# Minibinder design review: a DNA 3'-5' helicase

The target was a DNA 3'-5' helicase from Gammaproteobacteria.

Target sequence, possibly a single domain: MLNYFGEYRDKPCGNCDICLDPPKRFDATEEARKALSCVYRVNQNFGIGYVVEVLRGMQNIRIREHGHDKITTYGIGRDHSHDYWVSIFRQLIHKGMLYQNITRNSTLQLTEEARPLLRGEMNIELAVPRLDTAARAAKSDKLSGKNYDKKLFAKLRKLRKSIADDEGLPPYVVFSDATLIDMAEIMPTSYGEMLAVNGVGQRKLEKYADPFLDLIQEHLTYHG

Starting binder sequence: QPRLTDTQEELLFYFEQEYGVDIRDIRALERLRRELAAAGRRSPLAGKLAEKLAAIIRILRAQQ

The two are predicted to dock like this:
């Protein structure tokens, strides 16, 4: 799985990559502490994509404007890819160490269950992230004729309408339907990947992209 | 002289950070572009990234 779903699900479904190729597990205590510490250091105000970018020490204007390139957790996860960390974060949400409130911009919040882990009183075992292809291969294997996830597209359109209504704008000023179709096909999960979507430039990235990236991350966590 | 847009500059930093490519080395950027293009048959994201990198490379070559 890509953008890689957690592979530690307890119930086999019979038709997913987890059931056909069960994941290896590893002691993820250090990775989990890095992830949780970074959520704390950005004041629990951001979603998976942003926190992963801070954790990996990415250089982009939003991180610089928040001053998050100067916090102690900036770049402590540079050894691992974006997709690796996204998998770790999704697994931590499923294990109850993080809460993702999708109705409040999908921001990550620490739970009480995370406290012993952060204090060094507990270890955690996670599935080795599958970094290649499960979710991204599913994107390329969609046979709906337009090669995009129509359920995700509908969610993106609803989000666009909400933003446009709040700002008193026509929806296409936020993003066009063609841009949202590209998002539903590409399924970007980072600022750099979002910049590859046609119709997303630096200004729209800064102004509008965060809730869309968070929605895509949530979709991939729970629906893929 | 053509210049990278702000978006293209941010994409170039993304390629450096995500793929470890030396963004001052045009031949390394071309190798990455070819790898992404080859992956594009299986990944719409990789195909899009290859397209964007190709546009960046054209501008960088024009500046030489």
């Amino acid at each position: 799985m890509l953008n890689y779903f957690g592979e530690y699900r307890d119930k086999p479904c019979g038709n997913c990559d987890i059931c056909l190729d069960p994941p290896k597990r590893f002691d993820a205590t250090e990775e989990a502490r890095k992830a949780l510490s970074c959520v704390y250091r950005v004041n629990q105000n951001f979603g998976i994509g942003y926190v992963v970018e801070v954790l990996r020490g990415m250089q982009n204007i939003r991180i610089r404007e928040h001053g998050h390139d100067k916090i102690t957790t900036y770049g402590i996860g540079r050894d691992h890819s974006h997709d690796y960390w996204v998998s770790i974060f999704r697994q931590l949400i499923h294990k109850g160490m993080l809460y993702q409130n999708i109705t409040r911009n999908s921001t990550l919040q620490l739970t009480e269950e995370a406290r012993p882990l952060l204090r060094g009183e507990m270890n955690i075992e996670l599935a080795v992230p599958r970094l290649d292809t499960a979710a991204r291969a599913a994107k390329s294997d969609k046979l709906s004729g337009k090669n995009y996830d129509k359920k995700l597209f509908a969610k993106l359109r609803k989000l666009r309408k909400s933003i446009a209504d709040d700002e008193g704008l026509p929806p296409y000023v936020v993003f066009s339907d063609a841009t949202l179709i590209d998002m539903a096909e590409i399924m970007p999960t980072s600022y750099g990947e979002m910049l590859a979507v046609n119709g997303v430039g630096q200004r729209k990235l800064e102004k509008y992209a965060d809730p869309f990236l968070d929605l895509i991350q949530e979709h991939l966590t729970y629906h893929g | 002289q053509p210049r990278l847009t702000d978006t293209q500059e941010e994409l170039l930093f993304y390629f450096e950070q995500e793929y470890g490519v030396d963004i001052r080395d045009i031949r390394a950027l071309e190798r990455l572009r070819r790898e992404l293009a080859a992956a594009g048959r299986r990944s719409p994201l990789a195909g899009k990234l290859a397209e964007k990198l190709a546009a960046i490379i054209r501008i960088l070559r024009a500046q030489q």

All structures and binding effects described here were computed, not measured.

## 1. Pro44Gln/Lys48Gln/Lys52Arg

The mutant Pro44Gln/Lys48Gln/Lys52Arg was predicted to impair binding severely relative to the starting binder, which remained the parent sequence. All three positions lay on the binder's helix 3. Pro44 had rested against target Ser140 and Glu185, Lys48 had formed a salt bridge with target Asp182, and Lys52 had hydrogen-bonded to target Asn198. The mutant could not be placed reliably on the target. Neutral glutamine cannot maintain a salt bridge, a plausible cost, although the replacements were not tested separately.

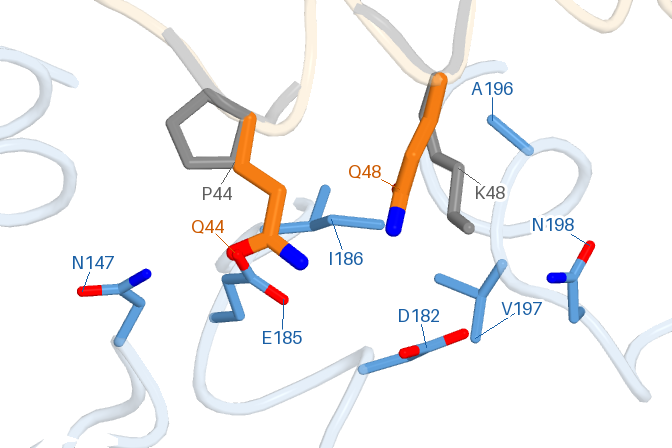
Lys48Gln and Pro44Gln on the parent pose, with old side chains in gray, new ones in orange and target residues, including Asp182 and Glu185, in blue. In every panel, a dashed line is a polar contact in that particular model; some don't hold up in repeat predictions, and the text doesn't count them.

## 2. Arg42Tyr

Arg42Tyr was computed to be unfavorable and was not kept. Binder Arg42, on helix 2, had only grazed target Ala137 and Ser140, yet with tyrosine there was no dependable binding pose. Such marginal contacts did not explain the loss.

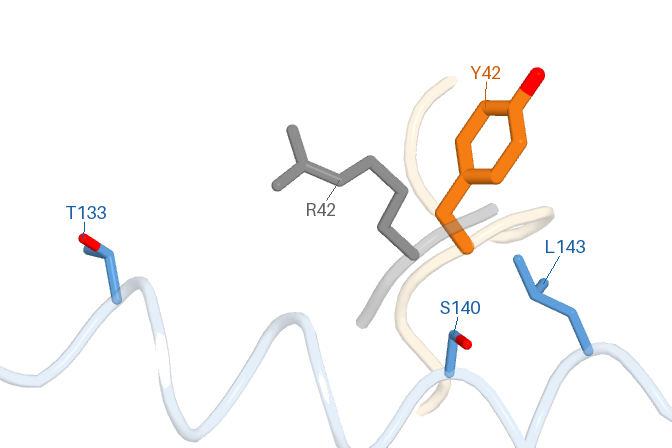
Arg42Tyr with target Thr133, Ser140 and Leu143.

## 3. Arg42Glu/Leu45Glu/Lys48Arg

Together, Arg42Glu/Leu45Glu/Lys48Arg were predicted to impair binding greatly, so the parent sequence stood. Binder Leu45, on helix 3, had packed against target Ile186 and Glu193, near the salt bridge made by binder Lys48. The mutant's position on the target was uncertain. Arginine preserved the charge at 48, but the two glutamates made the binder more acidic, and the one at 45 may have traded hydrophobic packing for repulsion from target Glu193.

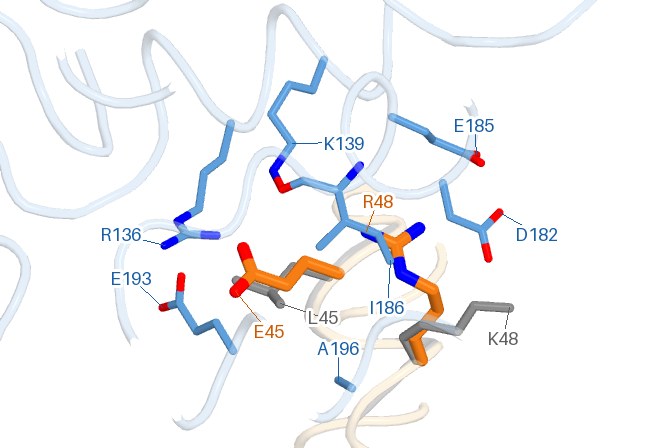
Leu45Glu and Lys48Arg on the parent pose, near target Asp182, Ile186 and Glu193.

## 4. Gln17Val/Glu18Gln/Arg42Ala

Gln17Val/Glu18Gln/Arg42Ala was computed to be highly unfavorable and was dropped. On the binder's helix 1, Gln17 had leaned on target Met58, and Glu18 had formed a salt bridge with target Arg56. No credible pose emerged for the mutant. Neutralizing Glu18 and introducing valine, which is poorly suited to helices, could both have contributed, as could shortening the peripheral side chain at 42.

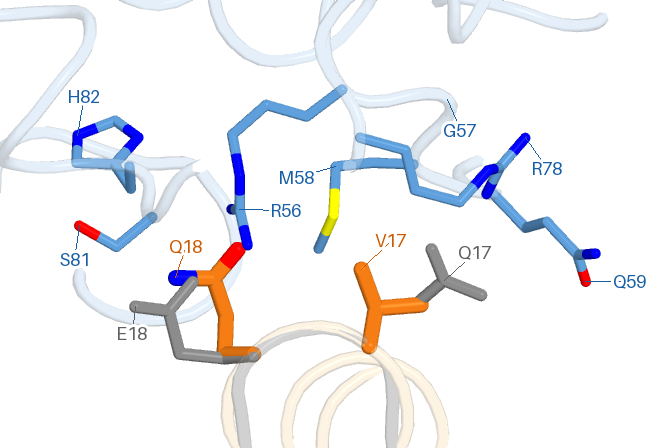
Gln17Val and Glu18Gln on the parent pose, beside target Arg56, Met58 and Gln59.

## 5. Phe13Ile/Glu18Trp/Leu45Arg

The replacements Phe13Ile/Glu18Trp/Leu45Arg were predicted to impair binding sharply, and none was retained. Binder Phe13 had only brushed target Gln59, whereas Glu18 had paired with target Arg56 and Leu45 had lain against target Ile186 and Glu193. The new complex could not be modelled with confidence. Tryptophan offered no charge for the salt bridge, and arginine put a charge where leucine had packed, so both contacting helices may have suffered at once.

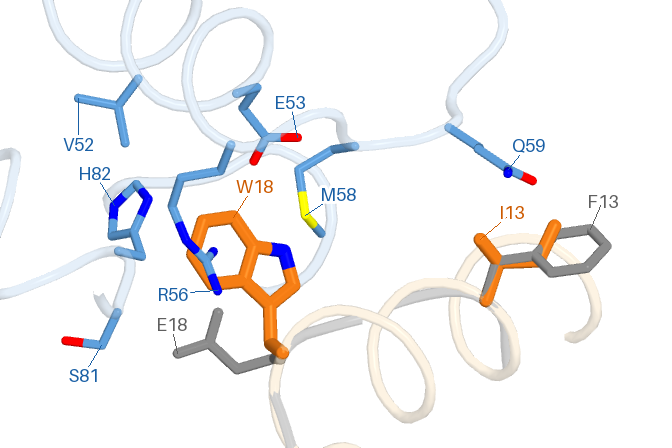
Glu18Trp and Phe13Ile on the parent pose, with target Arg56, Met58 and Gln59.

## 6. Leu11Phe/Tyr14Leu/Arg42Thr

Leu11Phe/Tyr14Leu/Arg42Thr was computed to be strongly unfavorable, leaving the parent sequence unchanged. Binder Leu11 had packed against target Leu195, and Tyr14, one helical turn along, against target Gly192 and Glu193. The mutant lacked a reliable pose. Enlarging one side chain while shrinking its neighbor may have spoiled the fit of helix 1, though an effect of threonine at 42 could not be excluded.

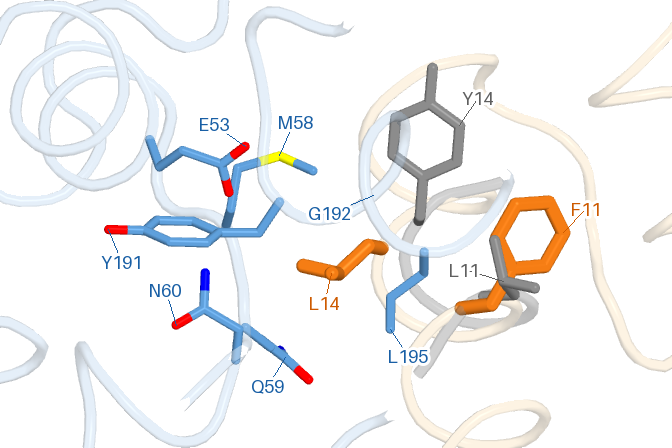
Tyr14Leu and Leu11Phe on the parent pose, near target Tyr191, Gly192 and Leu195.

## 7. Thr7Ala/Pro44Arg/Lys48Arg

The mutant Thr7Ala/Pro44Arg/Lys48Arg was predicted to improve binding and became the parent sequence. Binder Thr7 had touched target Leu195, while the smaller alanine met target Gln202. Where proline had simply rested on target Ser140 and Glu185, Arg44 formed a salt bridge with that glutamate and packed against target Ile186. Arg48 kept the bridge to target Asp182 and the contact with target Ala196. Elsewhere, binder Tyr14 gained a hydrogen bond to target Glu193.

A second positive side chain facing this acidic target helix was a reasonable explanation, but no replacement could be credited alone. Lys48Arg had also appeared in mutant 3, which suggested that the glutamates were the likelier problem there.

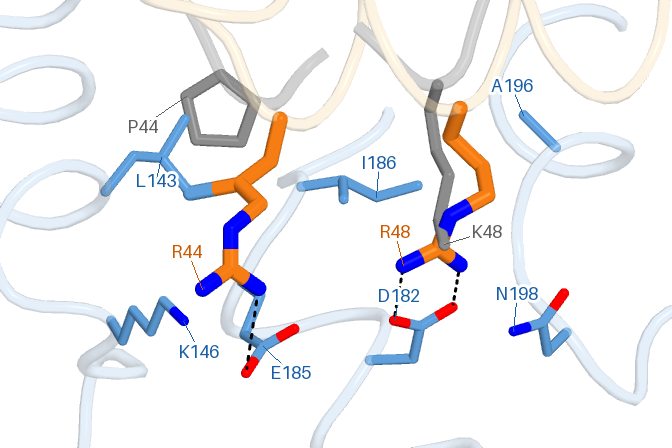
Pro44Arg and Lys48Arg with target Asp182, Glu185 and Ile186.

## 8. Glu10Pro/Leu11Phe/Leu49Met

Against the new parent sequence, Glu10Pro/Leu11Phe/Leu49Met was computed to be very unfavorable and was discarded. Binder Glu10 had contacted target Asn60, Ile61 and Leu195, with a hydrogen bond to the Ile61 backbone. Leu11 had sat against target Gly192 and Leu195, and Leu49 against target Ala196. No trustworthy pose remained. Proline lacks the amide hydrogen needed within a helix and may have distorted helix 1. Leu11Phe had now featured in two large losses, but never by itself.

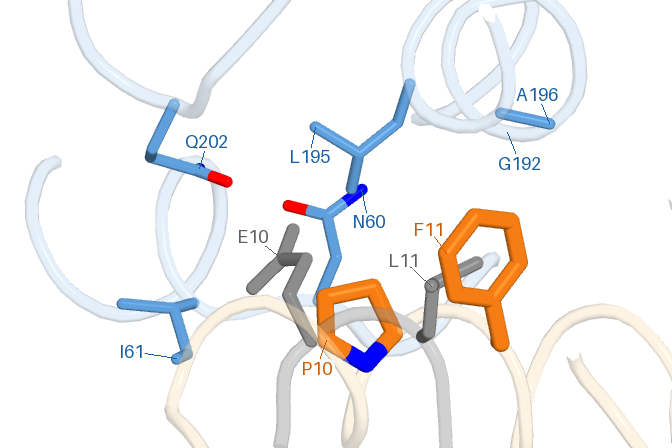
Glu10Pro and Leu11Phe beside target Asn60, Ile61, Gly192 and Leu195.

## 9. Ala7Tyr

The single replacement Ala7Tyr was predicted to impair binding severely, so alanine stayed. Binder Ala7 had fitted against target Gln202, and with tyrosine the binder could no longer be positioned confidently. Threonine and alanine had both been accommodated here, so the site probably lacked room for an aromatic ring.

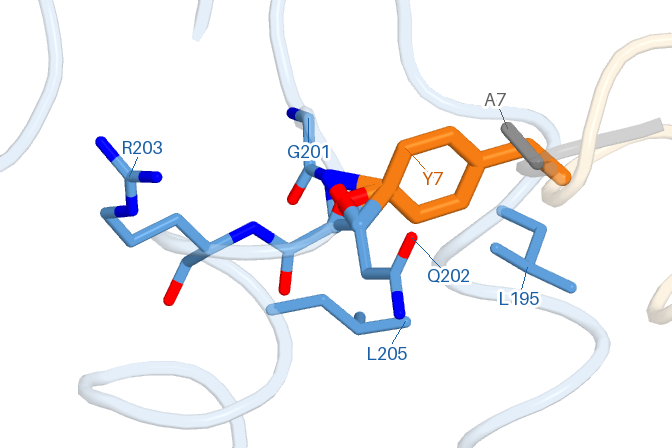
Ala7Tyr with target Leu195, Gly201 and Gln202.

## 10. Gln17Asp

Gln17Asp was computed to be favorable and was carried forward. The binder's glutamine had packed against target Met58 and Gln59 and hydrogen-bonded to the Gln59 backbone. Aspartate preserved these contacts and added a hydrogen bond to the side chain of target Gln59. Binder Glu16 also gained a hydrogen bond to that residue, and Arg48 gained one to the backbone of target Ala196. A short carboxylate, a good acceptor with little flexibility to lose, may have suited the nearby donors better than the longer amide.

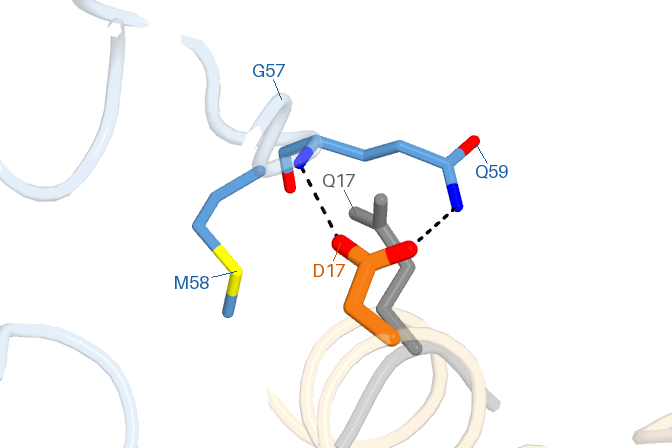
Gln17Asp next to target Gly57, Met58 and Gln59.

## 11. Asp17Arg/Arg41Glu/Arg48Phe

In combination, Asp17Arg/Arg41Glu/Arg48Phe were predicted to impair binding greatly and were not adopted. Binder Asp17 had hydrogen-bonded to target Gln59, Arg41 on helix 2 had made glancing contact with target Asp141, and Arg48 had bridged to target Asp182. The mutant had no well-defined pose. Two charge reversals and the removal of a salt bridge came together, so the damage could not be apportioned.

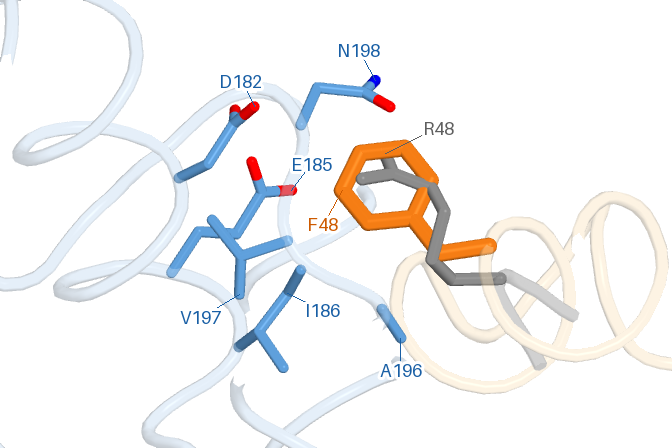
Arg48Phe with target Asp182, Ile186 and Ala196.

## 12. Arg48Phe

On its own, Arg48Phe was computed to be highly unfavorable, and arginine was retained. Binder Arg48 had combined a salt bridge to target Asp182, packing against target Ile186 and Ala196, and a hydrogen bond to the Ala196 backbone. With phenylalanine, no convincing pose was found. The ring could offer packing but neither polar interaction, which suggested that this site depended on charge and hydrogen bonding. This replacement alone could have accounted for a large loss in mutant 11.

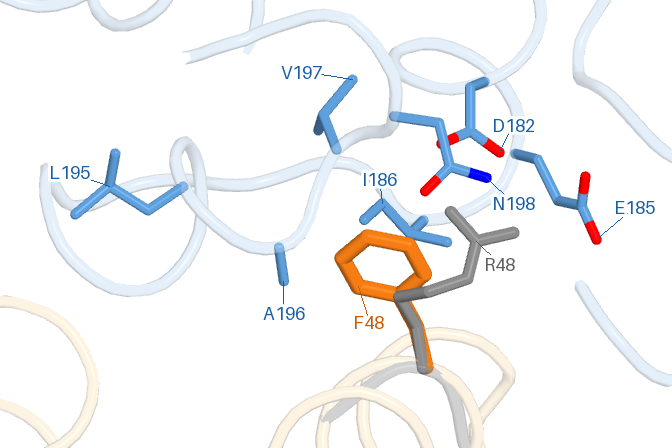
Arg48Phe on the parent pose, among target Asp182, Ile186, Ala196 and Asn198.

## 13. Glu16Gln/Arg42His/Leu49Phe

Glu16Gln/Arg42His/Leu49Phe was predicted to improve binding, and all three replacements entered the parent sequence. Binder Leu49 had by now scarcely reached target Ala196, whereas phenylalanine packed against target Gly192, Glu193 and Ala196. Binder Glu16 had hydrogen-bonded to target Gln59, and glutamine bonded instead to the backbone of target Asp79. His42 stayed peripheral, just skimming target Ser140.

The binder also shifted. Its Glu10 left target Asn60 and Ile61 for a salt bridge with target Arg56 and a hydrogen bond to the backbone of target His82. Binder Asp6 gained contact with target Gln202, Phe13 left target Gln59, and Asp17 now hydrogen-bonded to target His80 and Ser81. The larger ring at 49 may have filled space that leucine left open, but its contribution could not be separated from the other changes.

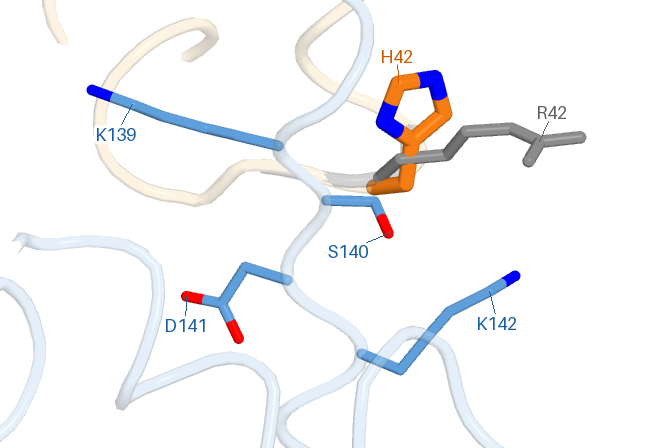
Arg42His with the previous binder laid onto the new pose, near target Lys139, Ser140 and Asp141.

## 14. Leu4Pro/Ala38Arg/Ala46Tyr

The mutant Leu4Pro/Ala38Arg/Ala46Tyr was computed to be strongly unfavorable and was set aside. These binder positions, in a loop, helix 2 and helix 3 respectively, made no consistent target contact before or after. Nevertheless, the pose moved. Binder Glu10 lost its bonds to target Arg56 and His82, and Leu11 lost target Gly192. New contacts from binder Asp17 to target Met58 and Gln59, and from Lys52 to target Leu195, apparently did not compensate. The effect was presumably indirect, perhaps through the packing of the binder's own helices.

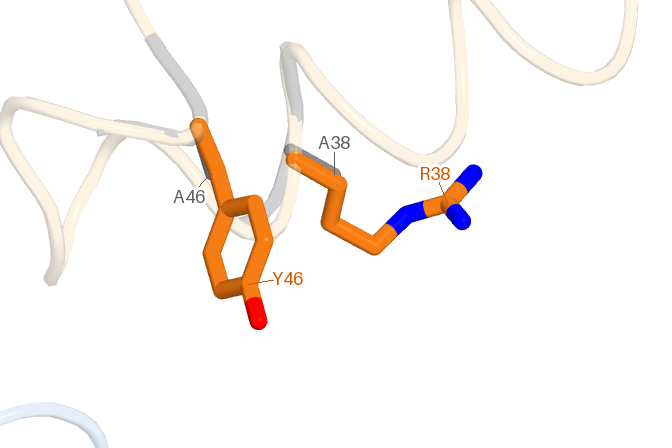
Ala46Tyr and Ala38Arg with the parent laid onto the mutant's pose, and no target residue close enough to draw.

## 15. Glu10Arg/Asp17Arg/Arg48Phe

Glu10Arg/Asp17Arg/Arg48Phe was predicted to impair binding drastically, and the parent sequence was kept. Binder Glu10 had paired with target Arg56, Asp17 had hydrogen-bonded to target His80 and Ser81, and Arg48 had paired with target Asp182. The mutant could not be placed with any assurance. Arginine at 10 would have faced a like charge, and at 17 it would have been a poor substitute for a small acceptor. Arg48Phe had already been very damaging alone, however, so the cost of these reversals remained unknown.

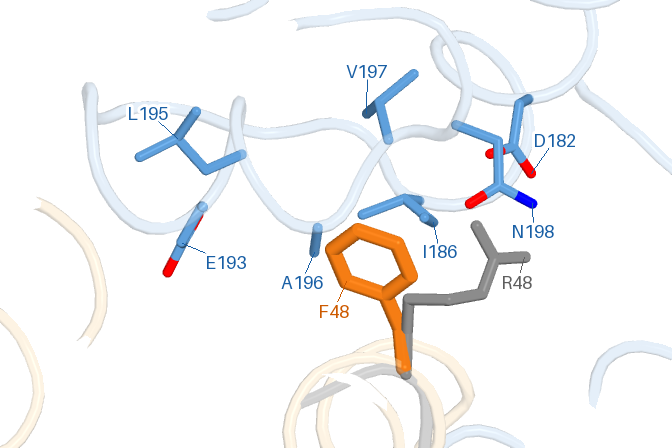
Arg48Phe on the parent pose, beside target Asp182, Ile186 and Ala196.

## 16. Tyr14Asp

The replacement Tyr14Asp was computed to be very unfavorable, so tyrosine remained. Binder Tyr14 had packed against target Asp83 and Gly192, and the mutant yielded no reliable pose. Aspartate removed a broad packing surface and would have brought negative charge close to target Asp83 and Glu193. Either effect could have explained why the residue favored at position 17 was unsuitable one turn away.

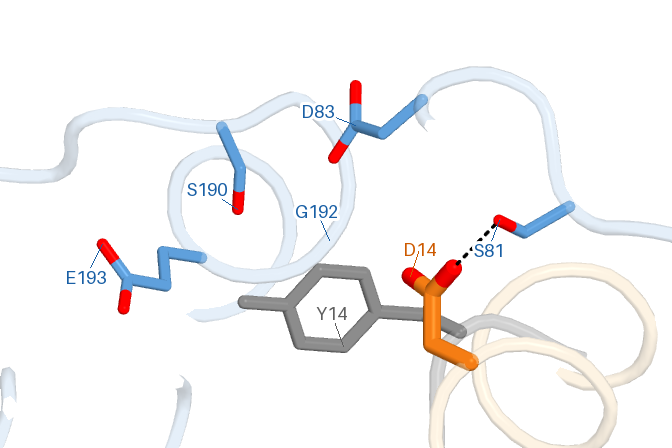
Tyr14Asp with target Asp83, Gly192 and Glu193.

## 17. Ala46Tyr

Taken alone, Ala46Tyr was predicted to impair binding severely and was not kept. Neither side chain at this helix 3 position made steady contact with the target, but the pose shifted. As in mutant 14, binder Glu10 lost target Arg56 and His82, and Leu11 lost target Gly192. Glu10 moved against target Asn60, while binder Tyr14 and Asp17 met target Met58. Tyrosine was thus sufficient for a large loss, possibly because its bulk disturbed the arrangement of the binder's helices.

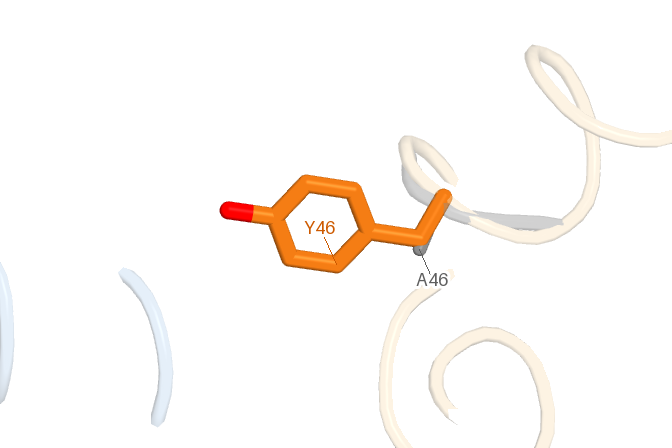
Ala46Tyr with the parent laid onto the mutant's pose, and no target residue within drawing range.

## The final design and what the predictions favor

The best design was mutant 13, predicted to bind far better than the starting binder through a confidently modelled interface. It carried Thr7Ala/Glu16Gln/Gln17Asp/Arg42His/Pro44Arg/Lys48Arg/Leu49Phe.

Final binder sequence: QPRLTDAQEELLFYFQDEYGVDIRDIRALERLRRELAAAGRHSRLAGRFAEKLAAIIRILRAQQ

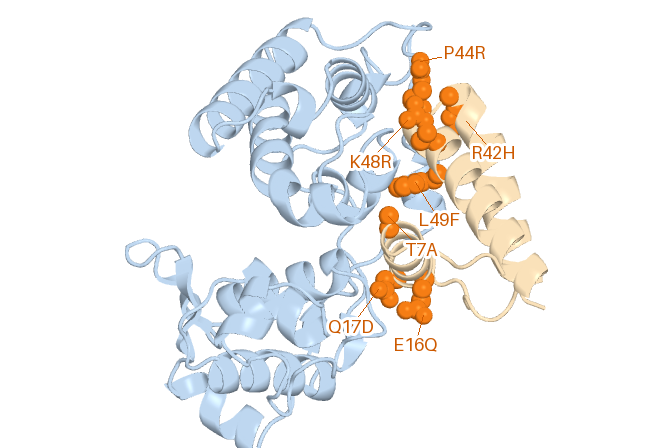
The whole final complex, with the target in pale blue, the binder in pale orange and side chains that differ from the start as orange spheres.

On binder helix 3, the predictions favored long, positive side chains: Arg44 for target Glu185, Arg48 for target Asp182 and the Ala196 backbone, and Lys52 for target Asn198. Only Arg48 was supported by a single replacement. Alongside them, hydrophobic Leu45 and Phe49 together covered target Ile186, Gly192, Glu193 and Ala196.

On binder helix 1, they favored a small residue at 7 beside target Gly201, leucine at 11 against target Gly192 and Leu195, and tyrosine at 14 against target Asp83 and Gly192. Polar contacts completed this face, with Glu10 pairing with target Arg56, Gln16 bonding to the backbone of target Asp79, and Asp17 bonding to target His80 and Ser81.

The clearest replacements to avoid were tyrosine at binder positions 7 and 46, aspartate at 14, phenylalanine at 48 and, less severely, tyrosine at 42. Charged residues at 45, proline or arginine at 10, phenylalanine at 11 and arginine at 17 were suspect only from combined mutants. Overall, the predictions favored matching charge to each local patch of the target and keeping binder positions 7 and 46 small, even though the latter lay outside the interface.